# Minibinder variants against a Thermoflavimicrobium EthD domain-containing protein

The target was an EthD domain-containing protein from Thermoflavimicrobium.

Target sequence: MNMKLKFTMLFRYHEETKDTDAFANYLRTQIIPNILKIKGISHVELCHFVPFSFISPNVELDETKYLFQLDMYYESDEAFQQAVSSFNDSFLVEEMIRAGDYIDLYLSYIEPFYKEEMY

Starting binder sequence: DKAELFAAFWRFLRKAKKMGPDDLKAEFRPLAKKFRKALDDYDDDSDAARKLRRALREYDDDDDDDSDDEEERIFALLKVQFEYALSLLVDR

Predicted complex (target, then binder):
Amino acid sequence: MNMKLKFTMLFRYHEETKDTDAFANYLRTQIIPNILKIKGISHVELCHFVPFSFISPNVELDETKYLFQLDMYYESDEAFQQAVSSFNDSFLVEEMIRAGDYIDLYLSYIEPFYKEEMY
Amino acid sequence: DKAELFAAFWRFLRKAKKMGPDDLKAEFRPLAKKFRKALDDYDDDSDAARKLRRALREYDDDDDDDSDDEEERIFALLKVQFEYALSLLVDR
């Protein structure tokens, strides 16, 4: 009914993403501002993954590893439908075609769990 | 089903930039067929469905086989297919 959902882009390690500072800046300045113009999106999050090194300092990056997660949040199915109808007016599809080698996509409904309020 | 349609679209899109013009056209043909079938199966008047029907008719009517123009026409149609396939996922 009013279940929230999100559209997720996971960015793999790749020749185009391995300079993580440069790629994060590209996302911040060229991609995310245009995503935020899409009707229906409530907000966007860019997650920077911290490498795991619990066992060994020799953990190597390869294309099985994710570097970033970009989440686009929607308050309802109706909001997502509104956003989809304007995707053609954005360069988002063109960027996804260009970046298809290193992006995985997920669409998910959000089931939130909150701590109980103490009384 | 609707999830299978989107999966087929995404598989094509992930490899599209690596294909030459002949391979791109050959791989696009079965994808376009799947979208025509989906339009028949789900029979609705949504904006996404109307845009896709129009785009497919215009693509079919254009017989220009120049490889560079064909690639641009395929990518233009991919944008409309993307919108349609995503709209189906939340519609049921």

All structures and binding effects described here were predicted by computation, not measured in a laboratory.

## 1. Position 13

Relative to the starting design, valine in place of Leu13 made a far better predicted binder. Both side chains packed from the binder's first helix against target Ile97. With valine, binder Trp10 gained a hydrogen bond to the backbone of target Ile103, while binder Leu78 and Phe82 reached target Ile97 and Leu105, respectively. The shorter side chain may have let the helices settle closer to the target. This variant became the incumbent.

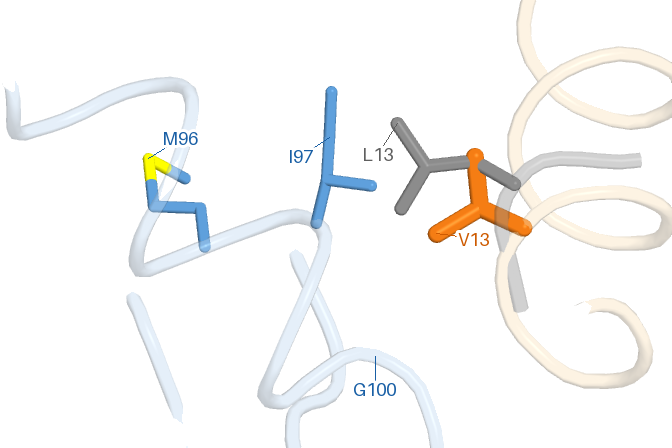
Valine in place of Leu13 near target Met96, Ile97 and Gly100, with the old side chain gray, the new one orange and target residues blue. Each close-up shows one of several predicted models, with close polar atoms joined by dashes; only those that persist from model to model count as bonds in the text.

## 2. Position 90

With leucine in place of Val90, the model showed looser binding. In the binder's terminal loop, valine had touched target Phe80 and Gln81. Leucine kept Phe80, gave up Gln81 and reached target Asp77, Leu107 and Tyr109, while binder Arg14 lost contact with target Gly100. The longer reach did not help, perhaps because it shifted the binder. Val90 stayed.

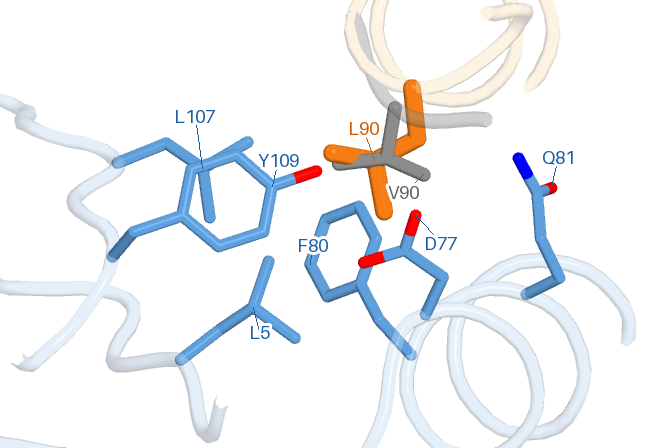
Leucine in place of Val90, with target Leu5, Asp77, Phe80, Gln81, Leu107 and Tyr109.

## 3. Position 83

Incorporating isoleucine in place of Glu83 sharply reduced predicted affinity. The glutamate, on the binder's fourth helix, had rested against target Val84 and hydrogen-bonded to target Asn88. The variant yielded no reliable model of the complex. Isoleucine's side chain cannot form that bond, a plausible cause, and the edit was dropped.

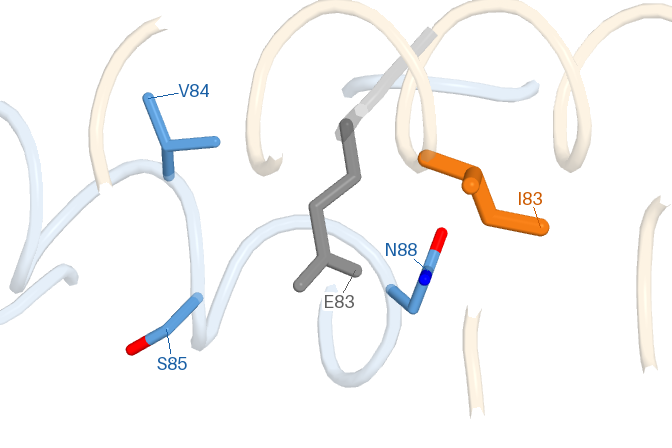
Isoleucine in place of Glu83, overlaid on the earlier pose, with target Val84, Ser85 and Asn88.

## 4. Positions 14 and 78

In the computational screen, lysine in place of Arg14 plus glutamine in place of Leu78 was predicted to weaken binding greatly. Arg14 had formed a salt bridge with target Asp104 and a hydrogen bond to the backbone of target Ile103, and Leu78 had lain against target Ile97. The variant could not be placed with confidence. Lysine preserved the charge, whereas glutamine made a hydrophobic contact polar, but this pair alone could not show which mattered. The incumbent stood.

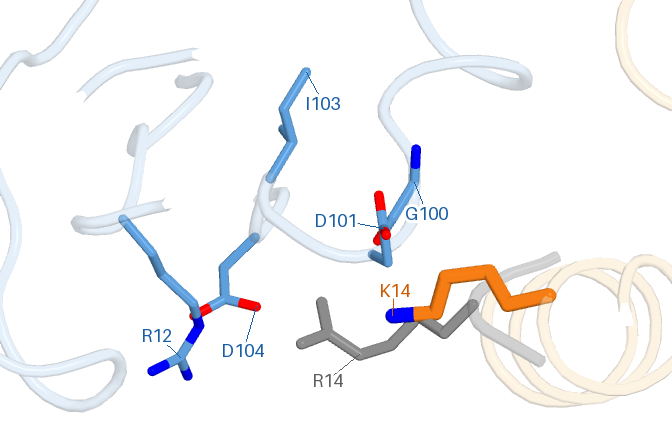
Lysine in place of Arg14, overlaid on the earlier pose, with target Arg12, Gly100, Asp101, Ile103 and Asp104.

## 5. Positions 14 and 75

Modelled binding after lysine in place of Arg14 and methionine in place of Phe75 improved. Lysine kept arginine's links to target Asp104 and Ile103 and added a hydrogen bond to the backbone of target Gly100, though it still sat near the like charge of target Arg12. Phe75 had no steady contact in the incumbent, whereas flexible methionine lay along target Glu94, Ile97 and Arg98. Binder Val90 also traded packing on target Gln81 for Asp77.

Either edit could have supplied the gain, and both passed into the new incumbent. Lysine's acceptance here pointed to Gln78 as the problem in variant 4.

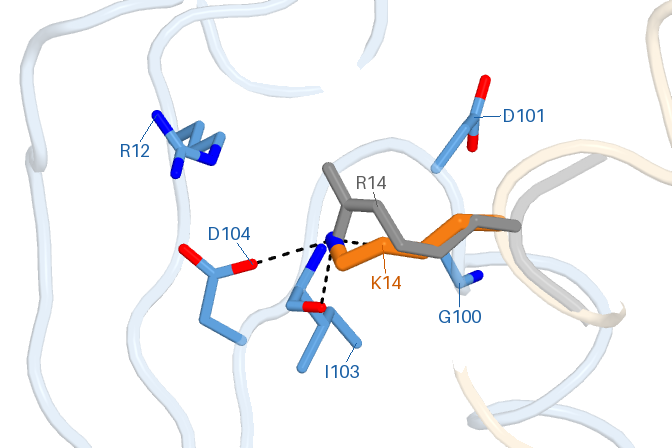
Lysine in place of Arg14, with target Arg12, Gly100, Asp101, Ile103 and Asp104.

## 6. Positions 86 and 89

In the variant with tyrosine in place of Leu86 and isoleucine in place of Leu89, predicted recognition of the target was intact but no better. Leu86 had nestled among target Phe7, Phe80, Val84 and Phe87. Tyrosine lost Phe7, picked up target Ala83 and hydrogen-bonded to target Tyr74 and the Phe80 backbone. Ile89 kept leucine's contact with target Leu107 and added Phe80. Losses elsewhere, including the bond from binder Glu83 to target Asn88, may have offset these gains, although binder Lys51 now bonded to Asn88. Neither edit was kept.

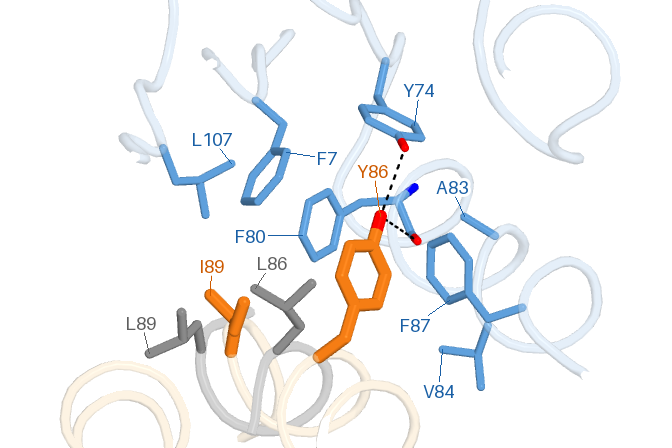
Tyrosine in place of Leu86 and isoleucine in place of Leu89, with target Phe7, Tyr74, Phe80, Ala83, Val84, Phe87 and Leu107.

## 7. Positions 48 and 78

Relative to the incumbent, leucine in place of Ala48 with glutamine in place of Leu78 made a much poorer predicted binder, with no dependable pose. Ala48, on the binder's third helix, had made no lasting target contact, while Leu78 had touched target Ile97. The glutamine shared with variant 4 was the likelier cause, though the bulkier Leu48 could also have disturbed the binder's fold. Both edits were discarded.

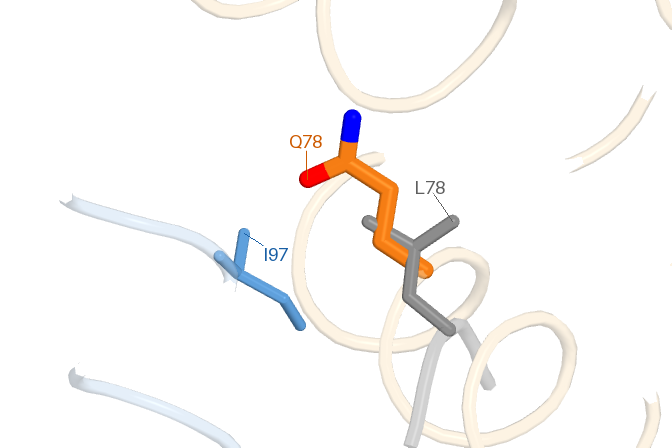
Glutamine in place of Leu78, with target Ile97.

## 8. Positions 54 and 83

When alanine was introduced in place of Arg54 and leucine in place of Glu83, the prediction was much looser binding. Arg54, on the third helix, had no consistent partner on the target. Glu83 had lain against target Val84, Ser85 and Asn88, hydrogen-bonding to the last. No trustworthy complex emerged, and the echo of variant 3 suggested the loss of glutamate was responsible. The incumbent remained.

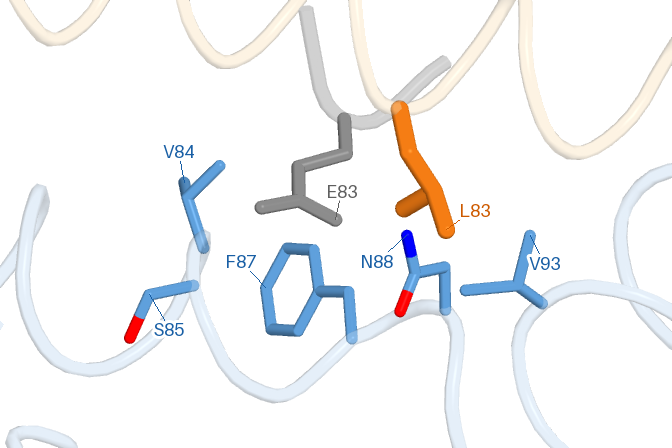
Leucine in place of Glu83, overlaid on the earlier pose, with target Val84, Ser85, Phe87, Asn88 and Val93.

## 9. Position 83

Incorporating leucine in place of Glu83 on its own cut predicted affinity steeply, again leaving the pose uncertain. This edit was therefore sufficient to account for variant 8. Isoleucine and leucine differ in branching yet fared alike, suggesting that the polar edge formed by target Ser85 and Asn88 needed a polar partner. Glu83 was retained.

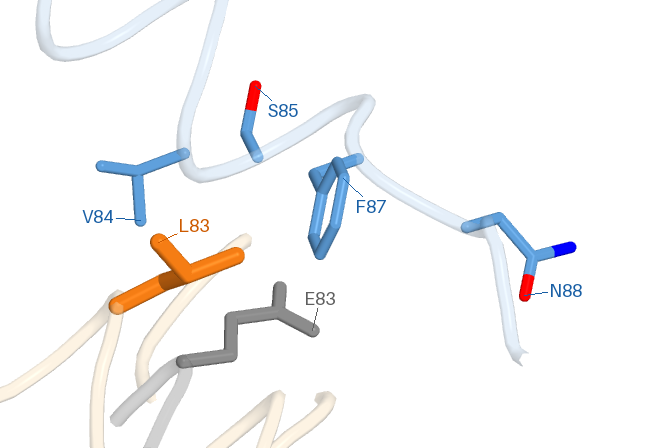
Leucine in place of Glu83, with target Val84, Ser85, Phe87 and Asn88.

## 10. Position 87

In the screen, aspartate in place of Ser87 was predicted to weaken binding. Serine, late in the fourth helix, had made a backbone hydrogen bond with target Gln81, whereas aspartate only grazed target Gln81 and Val84. Binder Val90 lost its own backbone bond to Gln81, though it now packed against that residue, and came away from target Leu5. Binder Arg92 also left Gln81. The larger, charged side chain may have displaced the end of the binder, and it was not adopted.

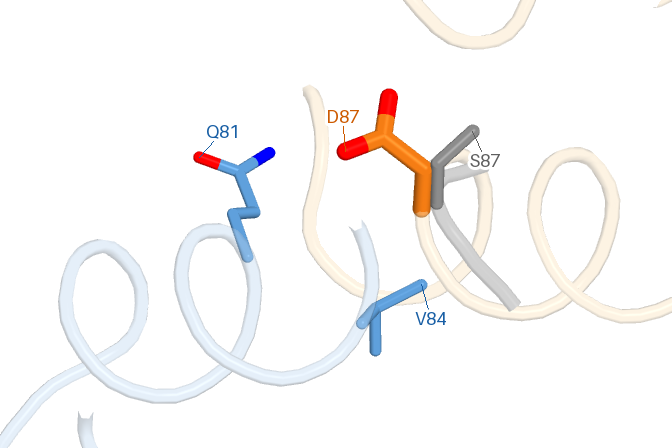
Aspartate in place of Ser87, with target Gln81 and Val84.

## 11. Position 51

Computed binding after glutamine in place of Lys51 remained comparable. From the third helix, lysine had only brushed target Ser85 and Asn88, while glutamine hydrogen-bonded to Asn88. A bond at the rim may have added little because it competed with water, and because binder Glu83 already served that asparagine. The incumbent kept Lys51.

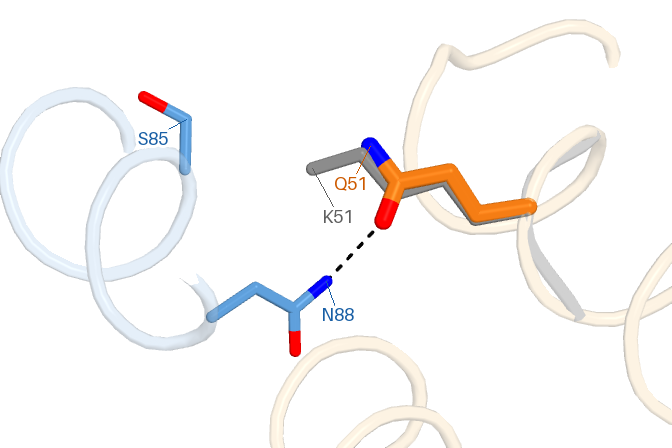
Glutamine in place of Lys51, with target Ser85 and Asn88.

## 12. Positions 78 and 87

In the variant with glutamine in place of Leu78 and aspartate in place of Ser87, predicted recognition was far poorer. The original residues had engaged target Ile97 and Gln81, respectively, and the variant found no convincing pose. Asp87 alone had cost less, implicating Gln78 once more, probably through lost hydrophobic packing. The pair was dropped.

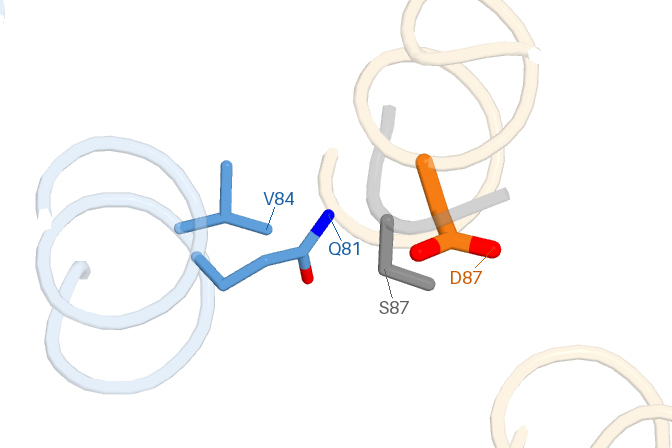
Aspartate in place of Ser87, with target Gln81 and Val84.

## 13. Positions 83 and 87

Relative to the incumbent, leucine in place of Glu83 with aspartate in place of Ser87 made a far poorer predicted binder. The original residues, a helical turn apart, had hydrogen-bonded to target Asn88 and Gln81. Each edit had been unfavorable alone, and together they gave no reliable complex, as with Leu83 by itself. Neither was carried forward.

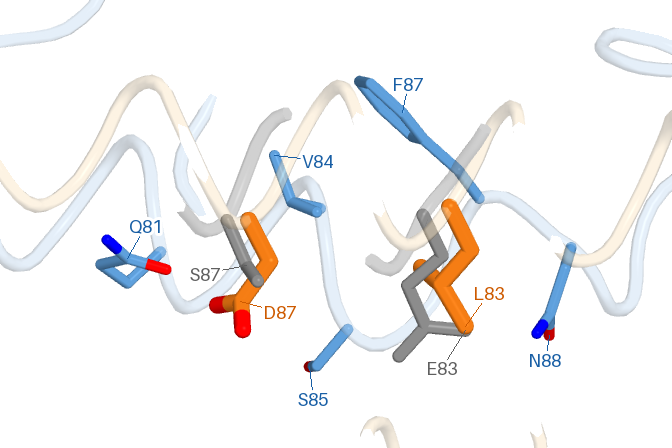
Leucine in place of Glu83 and aspartate in place of Ser87, overlaid on the earlier pose, with target Gln81, Val84, Ser85, Phe87 and Asn88.

## 14. Position 14

With leucine in place of Lys14, the model showed much looser binding and no well-defined pose. Leucine's side chain could supply neither lysine's salt bridge to target Asp104 nor hydrogen bonds to the backbone of target Gly100 and Ile103. Since arginine had also served here, the site seemed to want a positively charged hydrogen-bond donor, despite nearby target Arg12. Lys14 stayed.

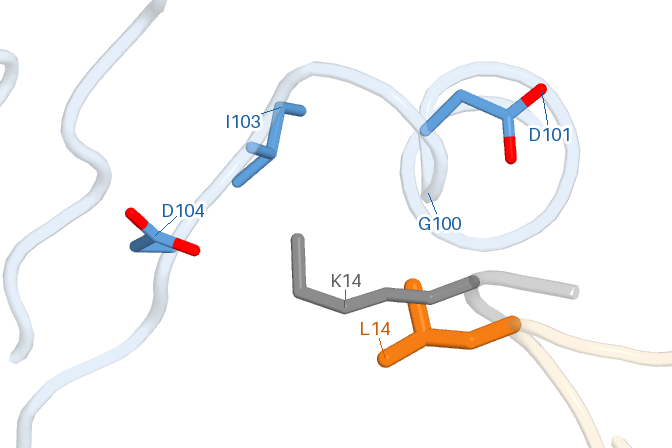
Leucine in place of Lys14, with target Gly100, Asp101, Ile103 and Asp104.

## 15. Position 92

Incorporating threonine in place of Arg92 did not appreciably alter predicted affinity. Both versions of the binder's C-terminal residue rested against target Gln81, suggesting that arginine's length and charge contributed little. The incumbent was unchanged.

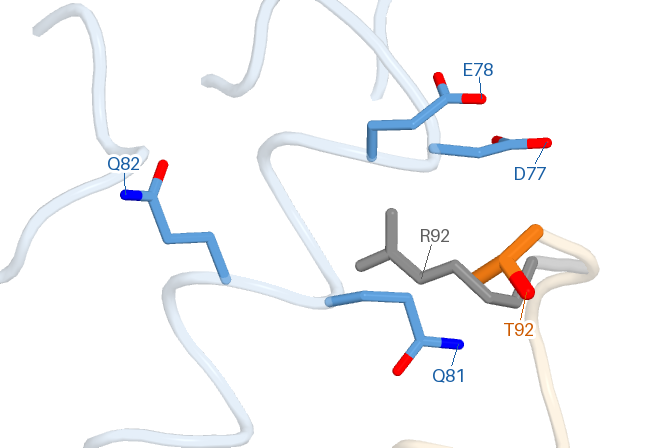
Threonine in place of Arg92, with target Asp77, Glu78, Gln81 and Gln82.

## 16. Positions 79 and 82

In the screen, arginine in place of Lys79 plus tyrosine in place of Phe82 was predicted to weaken binding greatly. Arginine kept lysine's salt bridge to target Glu94 and its packing on target Val93, and also reached target Asn88. Tyrosine stayed against target Phe87, Val93 and Met96 but lost target Phe7. Across the interface, binder Lys14 lost its hydrogen bonds to the target backbone, and binder Met75 left target Arg98, although binder Lys17 gained a salt bridge with target Glu16. A hydroxyl in this hydrophobic pocket may have tilted the binder, but the edits were never separated. Neither was kept.

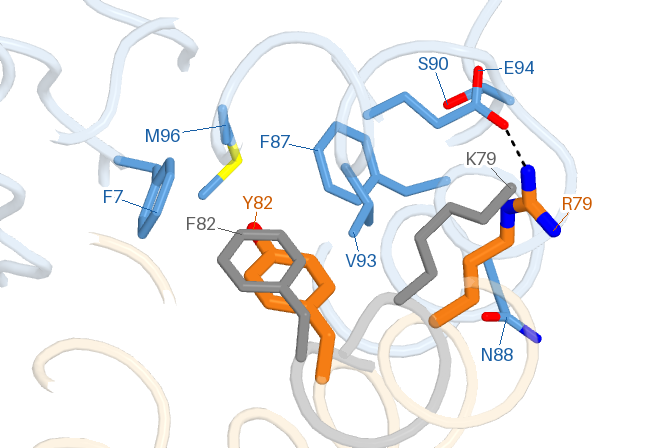
Arginine in place of Lys79 and tyrosine in place of Phe82, with target Phe7, Phe87, Asn88, Ser90, Val93, Glu94 and Met96.

## The resulting design

The best design was variant 5, carrying Val13, Lys14 and Met75. It was predicted to bind far better than the starting design, with a confidently modelled interface.

Final binder sequence: DKAELFAAFWRFVKKAKKMGPDDLKAEFRPLAKKFRKALDDYDDDSDAARKLRRALREYDDDDDDDSDDEEERIMALLKVQFEYALSLLVDR

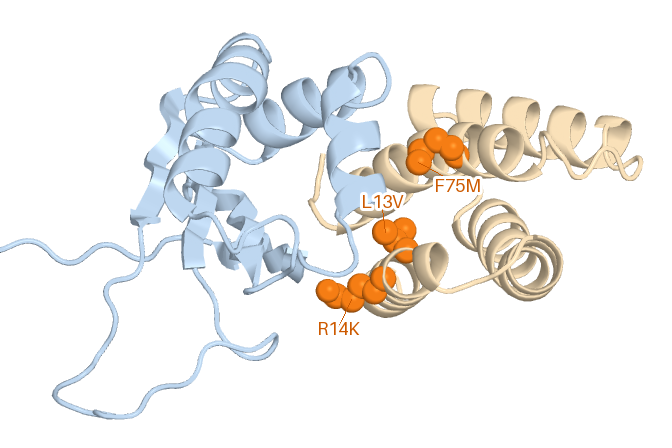
The whole final complex, with the target pale blue, the binder pale orange and side chains that differ from the start as orange spheres.

## What the target wanted

The predictions favored a hydrophobic center supplied by the binder's first and fourth helices. Binder Trp10, Val13, Met75 and Leu78 surrounded target Ile97, with compact valine much preferred to leucine at position 13. Binder Phe82 and Leu86 covered the aromatic patch of target Phe7, Phe80 and Phe87, while binder Phe6 and Leu89 met target Leu105 and Leu107.

Around that center, the predictions favored specific polar partners: a positive side chain at binder position 14 for target Asp104 and the adjacent backbone, and glutamate at 83 for target Asn88. Binder Lys79 paired with target Glu94, and small Ser87 and Val90 suited the surface near target Gln81. Binder positions 51 and 92 tolerated the polar replacements tried, and Tyr86 with Ile89 was accepted without benefit.

The predictions argued against hydrophobic side chains at binder positions 14 and 83, aspartate at 87, leucine at 90, and Arg79 combined with Tyr82. Glutamine at 78, though never tested alone, accompanied a large predicted loss every time. Added contacts did not by themselves bring better predicted binding.